# A nanobody against a RelE/StbE family toxin

The target was a type II toxin-antitoxin mRNA interferase toxin of the RelE/StbE family, from unclassified Candidatus Peregrinibacteria.

Target sequence: MYKIIYSENSVKDLRKIDKSIAQRIIKKILFFSEQKDIFKFSKPLKGFGNNKYRFRIGDYRVIFKVDGTGEVRILMILNIKHRKEIYNFSN

Starting nanobody, numbered sequentially along the chain: EVQLVESGGGLVQAGESLRLSCAASGSTSIIQSMGWYRQPPGKQREGVAAIVLWIEPLYAESVKGRFAISKANAKNTVYLQMNSLRPEDTAVYYCKVSVGISDYWGQGTQVTVSS

Here is the predicted structure of the unmutated complex.
């Protein structure tokens, strides 16, 4: 039930990822967005604010935030990084 | 505001091909997706094909293997190649472009497939 929006940084990240892997990541994000409890598949990120989360998709981590304005819910994809690239975001 | 220019519809016989195009202009934000919907006579509008960013196209089951969507990124233009057309493909075809939270729709182009 979420409209997915890919940020400029997430688009740059996707361009660096092998095409077949990027396709799998996009399909998995779509699957998560259709679930009743999107947070079942995610963990919050510690740091500045409590509005950022991550999905795990294989060796990749998808950093996102949710905008709850009105009836339209937005899943904003912020970054897509290999787990070795996000050392500071490990929990 | 985003403006859409659609072209390529018409009347053809079953088994023939058509190519639709939709050019998007005026966007200041990343185009999230581009695609095609159709409204058959007396029916609700249904999805046909879409491209999210530059990544693998999505297709309705009824058109897989017959239709191909492609995108010319430098022109922000999406194409729908429609092969092996059938009478049930008769519909008004609409381009849809998503930019941020906004969806933009073309005016529609008629495709008529006679047997």
């Amino acid at each position: 039930m979420y409209k997915i929006i890919y940020s400029e940084n997430s688009v740059k990240d996707l361009r660096k990822i092998d095409k077949s892997i990027a396709q799998r990541i996009i399909k998995k994000i779509l699957f998560f967005s259709e679930q009743k409890d999107i947070f079942k598949f995610s963990k919050p990120l510690k740091g500045f604010g409590n509005n950022k989360y991550r999905f795990r998709i294989g060796d990749y981590r998808v950093i996102f935030k949710v905008d709850g304005t009105g009836e339209v819910r937005i899943l904003m994809i912020l970054n897509i990084k290999h787990r070795k690239e996000i050392y500071n975001f490990s929990n | 505001e985003v403006q859409l220019v659609e072209s390529g519809g018409g009347l053809v016989q079953a088994g023939e091909s058509l190519r639709l195009s939709c050019a998007a202009s005026g966007s200041t934000s990343i185009i999230q997706s581009m695609g095609w919907y159709r409204q058959p006579p007396g029916k609700q509008r249904e999805g046909v094909a879409a491209i999210v960013l530059w990544i693998e196209p999505l297709y309705a089951e009824s058109v897989k293997g017959r239709f191909a969507i492609s995108k010319a990124n430098a022109k922000n233009t999406v194409y729908l190649q429609m092969n092996s057309l059938r009478p049930e493909d008769t519909a008004v075809y609409y381009c849809k472009v998503s930019v941020g939270i906004s969806d933009y729709w073309g005016q529609g182009t008629q495709v008529t497939v006679s047997s």

All complexes described here were modelled, so both structures and binding outcomes are predictions rather than measurements.

## The three loops around target Y6 and K3

The first variant was V52I+S102R. V52 in CDR2 grazed target Y6 and I26, while S102 in CDR3 just reached target K3. The pair was predicted to improve binding and became the parent. I52 rested against target I26, whereas R102 found no lasting partner. The extra carbon of isoleucine may have filled a small gap, although neither substitution was tested alone.

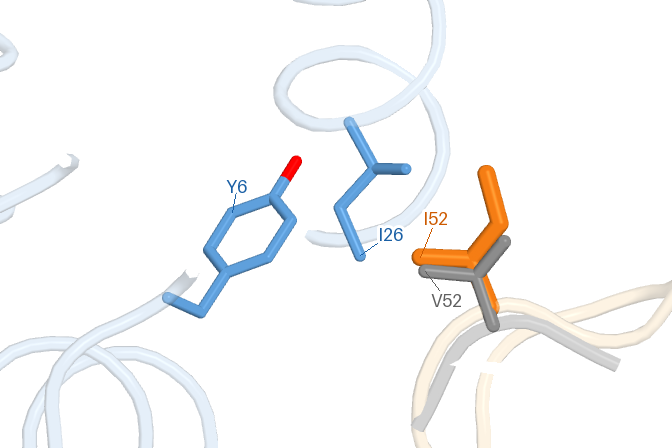
V52I beside target Y6 and I26, with the old side chain gray, the new one orange and target residues blue. These views use one predicted model apiece and draw its polar contacts as dashes; the text counts only contacts that most of the models share.

L53S+E56Q changed two CDR2 residues: L53, which lay against target Y6 and V11, and E56, which met target Q23. By the model, this variant was far less likely to bind. It had no reliable placement on the target. Serine probably gave up a useful hydrophobic contact, but the lost charge at position 56 could also have mattered.

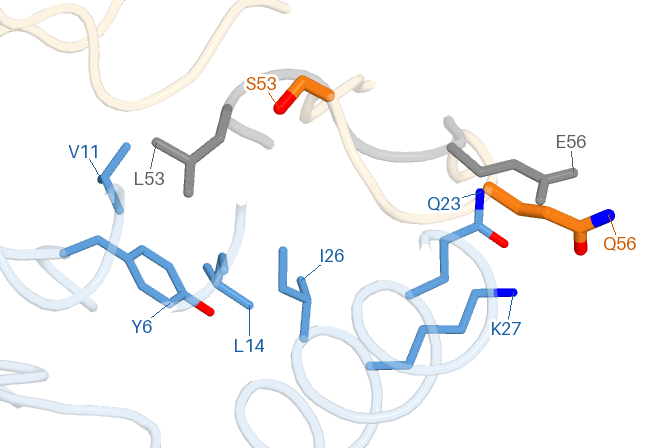
L53S+E56Q laid onto the parent's pose, with target Y6, V11, Q23 and K27.

In I30N+D103Q, the CDR1 isoleucine touching target E8 and V11 was replaced along with the CDR3 aspartate that formed a salt bridge to target K3. The modelled interaction got much weaker, and no convincing complex emerged. Neutral amides would supply neither the nonpolar surface nor the negative charge, and either loss might have been responsible.

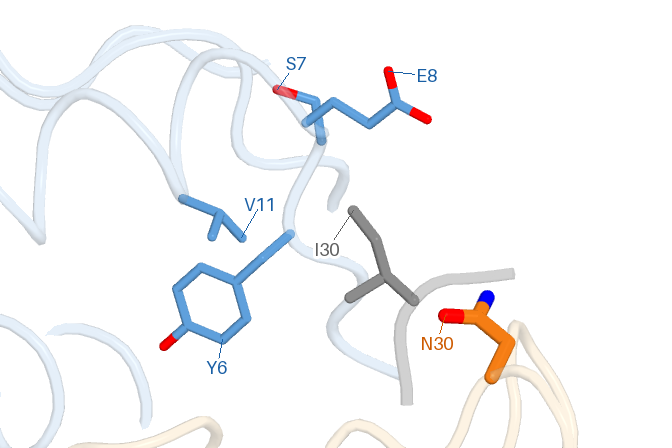
I30N near target Y6, S7, E8 and V11.

L53F+W54K enlarged the leucine at target Y6 and V11 and replaced a tryptophan lying across target V11, L14 and R15. The combination was expected to hurt badly. The model could not settle on a binding orientation. Phenylalanine may have crowded its site, or lysine may have been repelled by target R15.

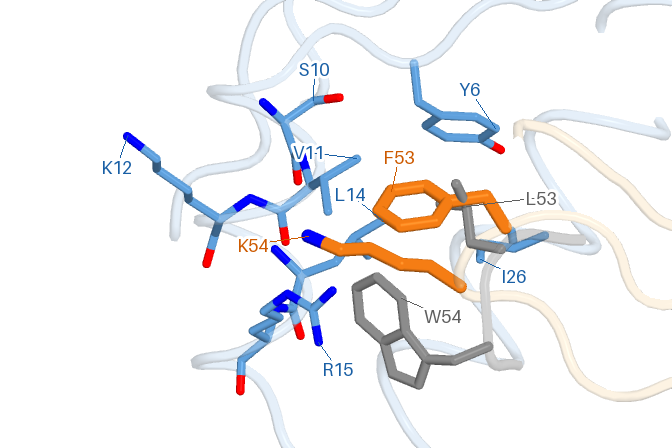
L53F+W54K laid onto the parent's pose, with target Y6, V11, L14 and R15.

Q32D altered a CDR1 glutamine that lay along target I5 and Y6 and hydrogen-bonded to the Y6 backbone. This substitution alone was predicted to impair binding severely, leaving the nanobody's placement uncertain. Aspartate is shorter and lacks an amide hydrogen to donate, so it probably broke the link to the strand while bringing a charge close to nonpolar groups.

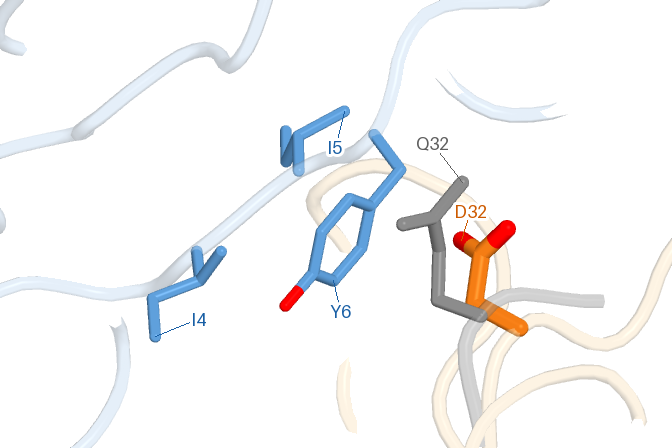
Q32D beside target I4, I5 and Y6.

W54Q exchanged only the CDR2 tryptophan covering target V11, L14 and R15. The modelled interaction got stronger, and the variant became the parent. Q54 made no persistent contact with the target, so the contacts did not explain the gain. Perhaps the bulky ring had hindered the seating of the rest of the loop; touching the target had not made it necessary.

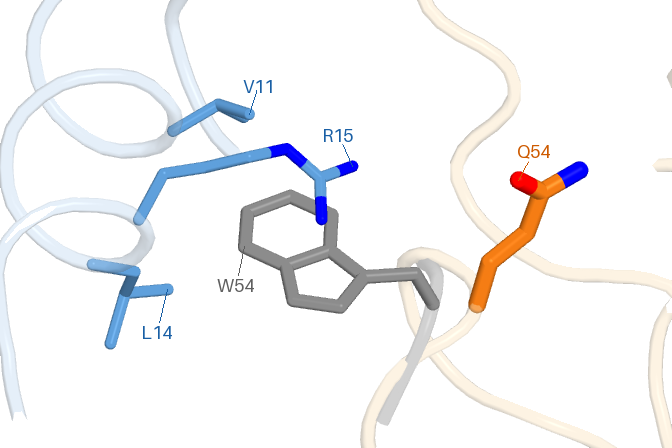
W54Q with target V11, L14 and R15.

G100V+D103Q altered CDR3, where G100 brushed target K3 and I5 and D103 paired with K3. A large loss of binding was predicted, with no dependable pose. Valine may have been too bulky or conformationally restricted to replace glycine, though its effect could not be separated from removal of the salt bridge.

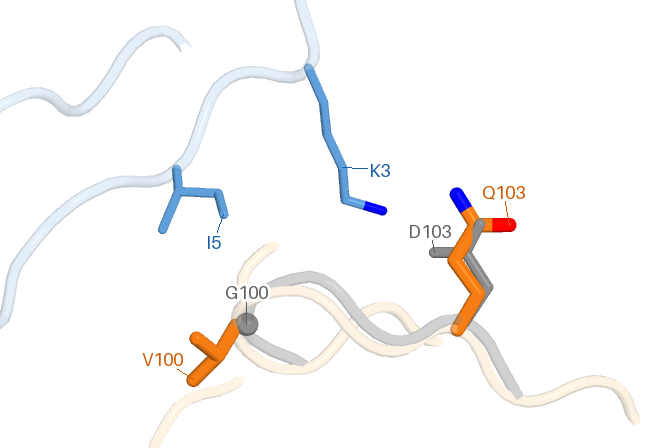
G100V+D103Q laid onto the parent's pose, with target K3 and I5.

## CDR2 and the target helix bearing Q23, I26 and K27

E56W replaced a glutamate that leaned on target Q23 and I26 and formed a salt bridge with K27. It was expected to hurt. W56 met target L14, A22 and I26, and the salt bridge disappeared. Binder I55 lost its packing against I26 and its backbone hydrogen bond to Q23, while binder I30 left target V11 and binder K64 approached the like-charged K27. The ring apparently shifted the interface, at a cost that new hydrogen bonds from binder P57 and S98 did not repay.

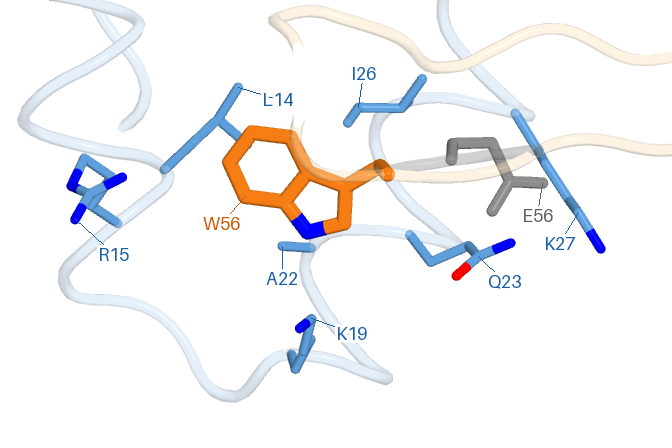
E56W among target L14, A22, Q23, I26 and K27.

L53Y+E56H put rings in place of that same glutamate and the leucine adjoining target Y6 and V11. The model rated binding much less likely and gave no trustworthy arrangement of the partners. Tyrosine may have overfilled the leucine's site, while histidine could not have preserved the salt bridge.

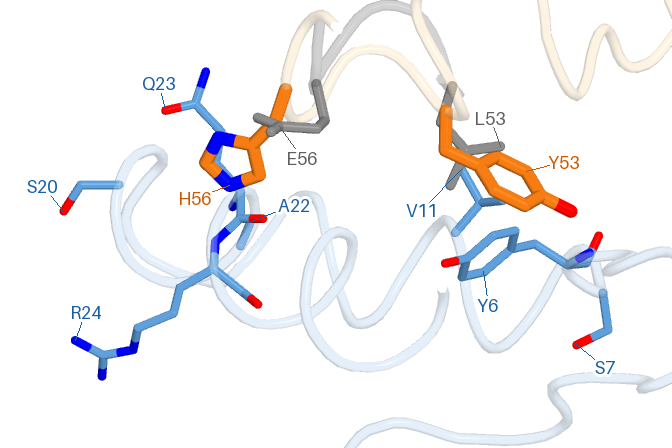
L53Y+E56H laid onto the parent's pose, with target Y6, V11, A22 and Q23.

S29G+E56L changed a CDR1 serine with no regular target contact and, again, the glutamate at target Q23, I26 and K27. The pair was expected to help and was carried forward. G29 stayed free of the target, L56 lay against all three helix residues, and binder I55 gained contact with target A22. Nonpolar packing, including against the carbon chain of K27, plausibly outweighed an exposed salt bridge, although glycine might have contributed through loop shape.

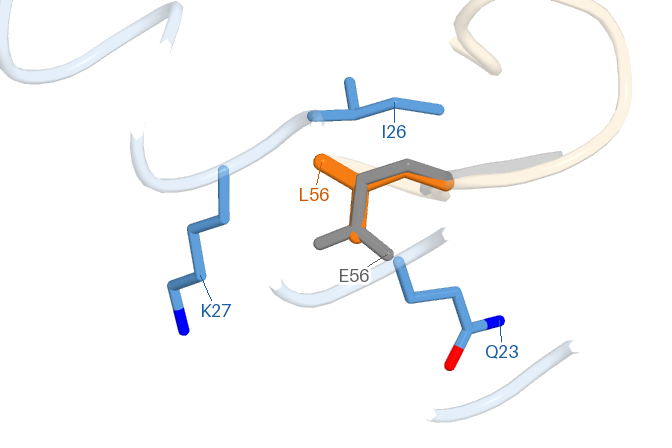
E56L against target Q23, I26 and K27.

## CDR3 and CDR1 along the target's strands

I101Q+D103R replaced I101, which touched target I74 and made a backbone hydrogen bond to K3, and D103, the salt-bridge partner of K3. Predicted binding was about unchanged, and the parent was kept. Q101 retained the backbone bond and met target I5 and I74, while R103 placed a positive charge near K3. The salt bridge thus seemed dispensable here, suggesting that the substitutions at 30 and 100 had mattered in the earlier D103Q variants.

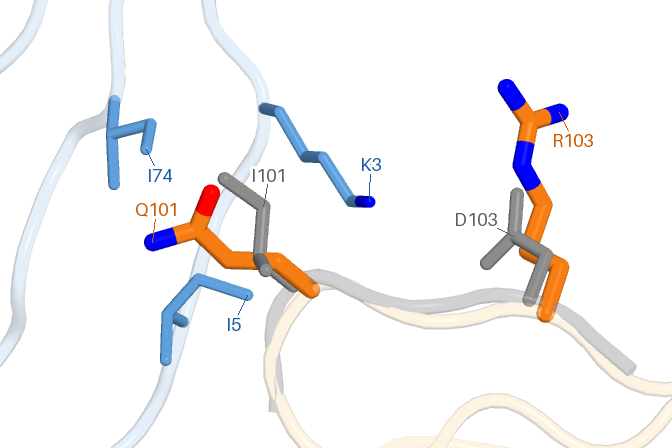
I101Q+D103R with target K3, I5 and I74.

I30W+Q32V changed the isoleucine on target E8 and V11 and the glutamine bonded to the target Y6 backbone. The modelled interaction became far weaker. W30 kept only V11, V32 merely skimmed target I4 and Y6, and binder L53 lost its hold on V11. Valine's side chain cannot hydrogen-bond, which fitted the lesson of Q32D, but the bulk of tryptophan may have added to the damage.

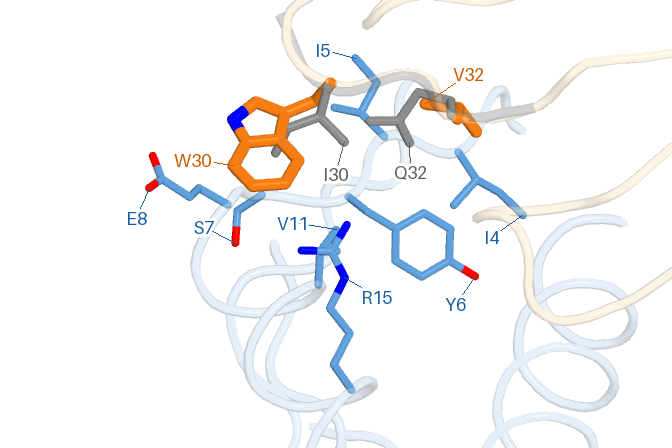
I30W+Q32V near target I4, I5, Y6, E8 and V11.

## Side chains on the helices and at the interface rim

L56A shortened the leucine spanning target Q23, I26 and K27. By the model, the variant was about as likely to bind as the parent, which stayed in place. A56 still reached Q23 and I26, and binder L58 took up contact with K27, although binder I101 lost its backbone bond to target K3. A small side chain apparently sufficed when a neighbour could cover for it.

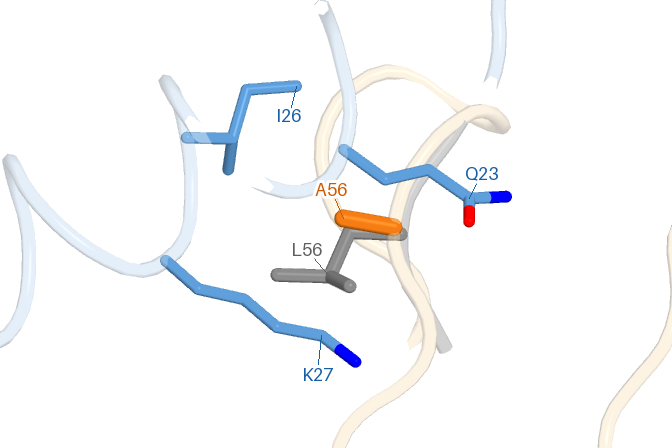
L56A beside target Q23, I26 and K27.

I30Y introduced an aromatic ring where isoleucine met target E8 and V11. It was predicted to impair binding. Y30 touched both residues, but binder L53 lost contact with V11, as it had in the variant containing I30W. A large residue at 30 therefore seemed to displace its CDR2 neighbour from their shared patch.

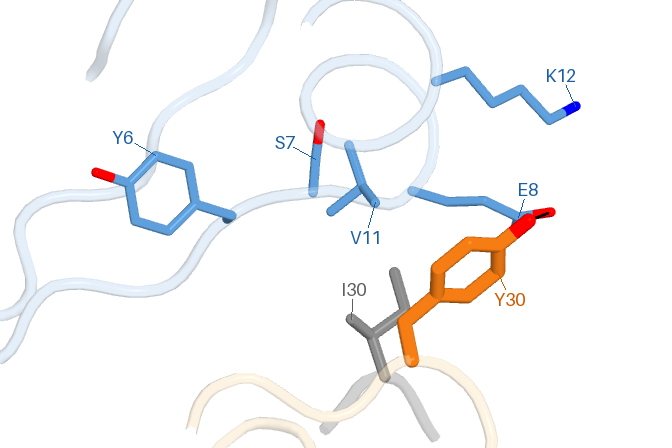
I30Y near target Y6, E8, V11 and K12.

L56F+I101V enlarged the leucine on target Q23, I26 and K27 and trimmed the isoleucine on target I74. The modelled interaction weakened. F56 left K27 and extended to target L14 and A22, while binder I55 lost A22 and Q23, including its backbone bond. V101 touched target I5 and I74 but lacked the bond to K3. The resemblance to E56W pointed to the ring as the likelier cause.

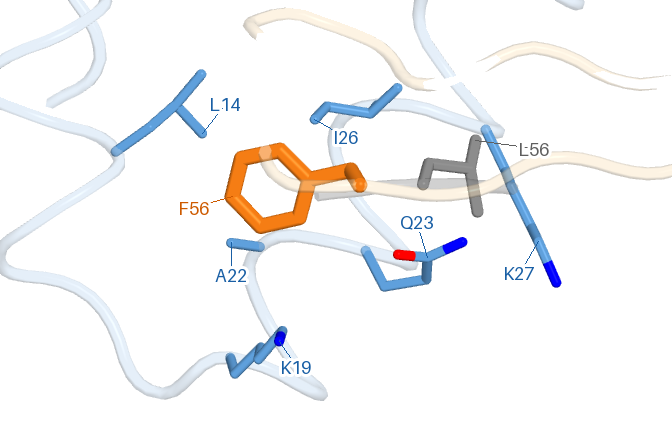
L56F among target L14, A22, Q23, I26 and K27.

I55M replaced an isoleucine that nestled against target A22, Q23 and I26 and bonded to Q23 through its backbone. The substitution was expected neither to help nor to hurt, and was not retained. M55 preserved the hydrogen bond and contacted target L14 and I26. Its flexible chain seemingly traded one set of nonpolar contacts for a comparable one.

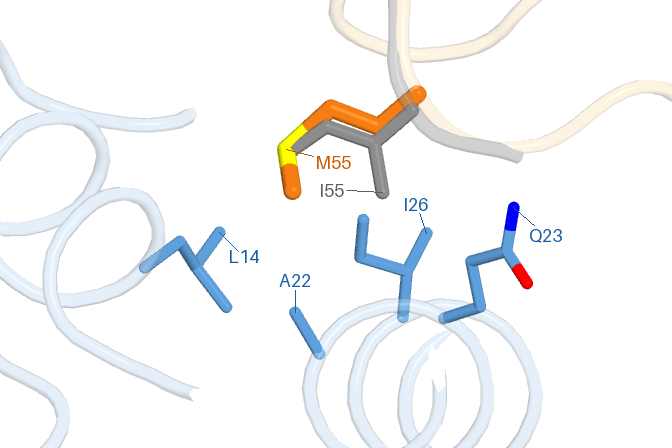
I55M with target L14, A22, Q23 and I26.

L58I+I101V changed a leucine in slight contact with target L30 and the isoleucine at target K3 and I74. The modelled interaction held roughly steady, so the parent remained. I58 had no stable partner, while V101 kept the backbone bond to K3 and lay against target I5. This tolerance of valine strengthened the inference that phenylalanine had been the burden in L56F+I101V.

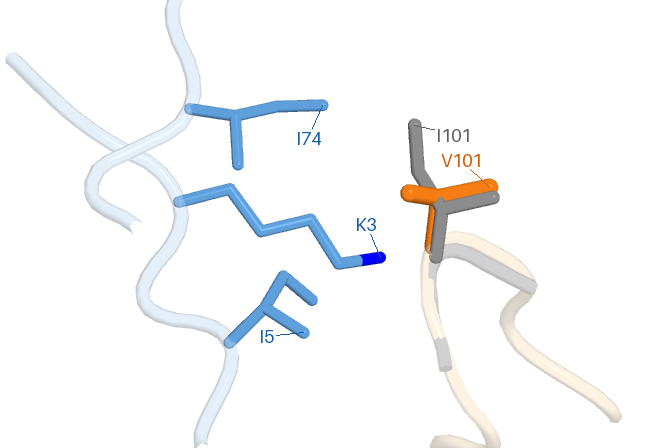
I101V beside target K3, I5 and I74.

I55S put a small polar residue in place of the isoleucine on target A22, Q23 and I26. Binding became less likely, by the model. S55 retained only the backbone bond to Q23, and binder L53 moved from target V11 to I26. Taken with I55M, this suggested that the position needed nonpolar bulk as well as its hydrogen bond.

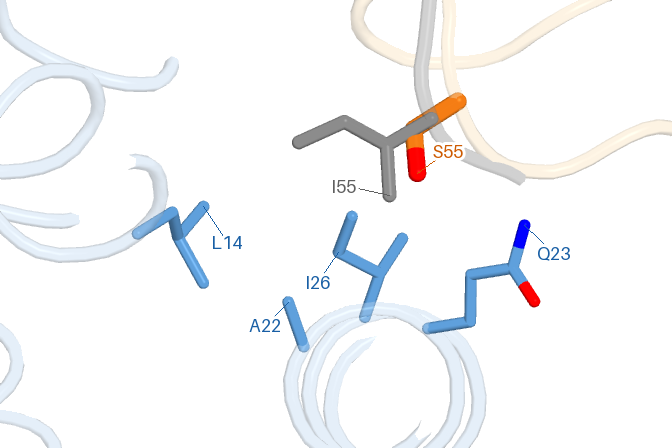
I55S with target L14, A22, Q23 and I26.

L53Y+L56I replaced two leucines, one on target Y6 and V11 and the other on target Q23, I26 and K27. The pair was predicted to impair binding greatly, and the nanobody could not be placed with confidence. Since position 56 had accepted alanine, tyrosine at 53 was the stronger suspect, although the branching of isoleucine was never tested alone.

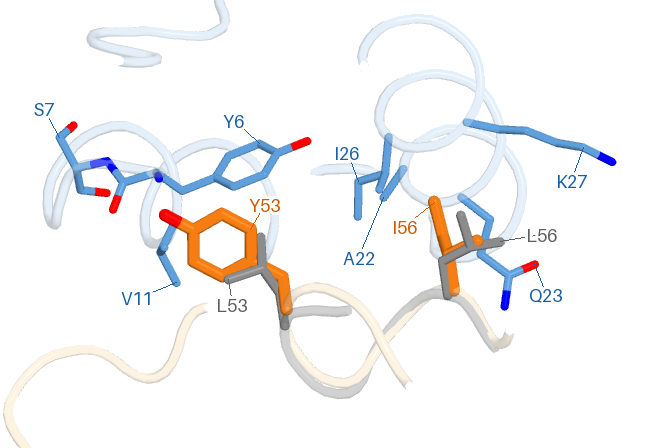
L53Y+L56I laid onto the parent's pose, with target Y6, V11, Q23, I26 and K27.

## The interface as a whole

The best design carried S29G+V52I+W54Q+E56L+S102R. By the model, it was far more likely to bind than the starting nanobody, and its interface was predicted with confidence.

Final sequence: EVQLVESGGGLVQAGESLRLSCAASGSTGIIQSMGWYRQPPGKQREGVAAIILQILPLYAESVKGRFAISKANAKNTVYLQMNSLRPEDTAVYYCKVSVGIRDYWGQGTQVTVSS

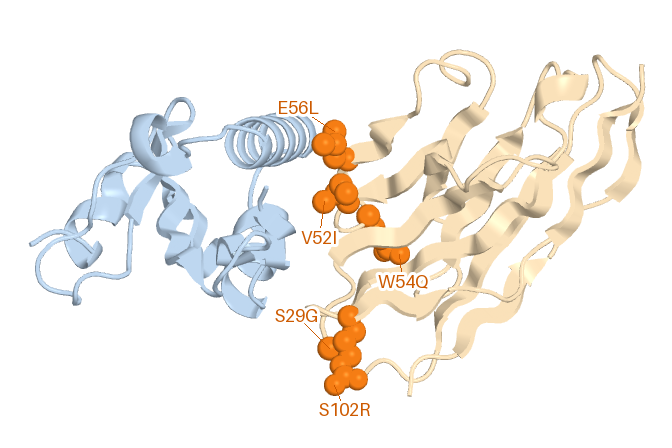
The final complex, with the target pale blue, the binder pale orange and side chains differing from the start as orange spheres.

The predictions favored medium-sized aliphatic side chains against the target's helices: binder I30 and L53 around target V11, and binder I52, I55 and L56 around target I26. Methionine was tolerated at 55 and alanine at 56, and glutamine was preferred to tryptophan at 54. On the strand side, they favored binder Q32 with its hydrogen bond to the target Y6 backbone. CDR3 was more permissive at 101, which accepted glutamine or valine, and at 103, whose salt bridge appeared optional.

The predictions argued against aspartate at 32, serine at 55, and large aromatic rings at 30 or 56. Replacing L53 or G100 also looked risky, although both were changed only alongside other residues. Overall, they favored a binder that kept its hydrogen bond to the strand and covered the helices with nonpolar side chains compact enough to leave their neighbours in place.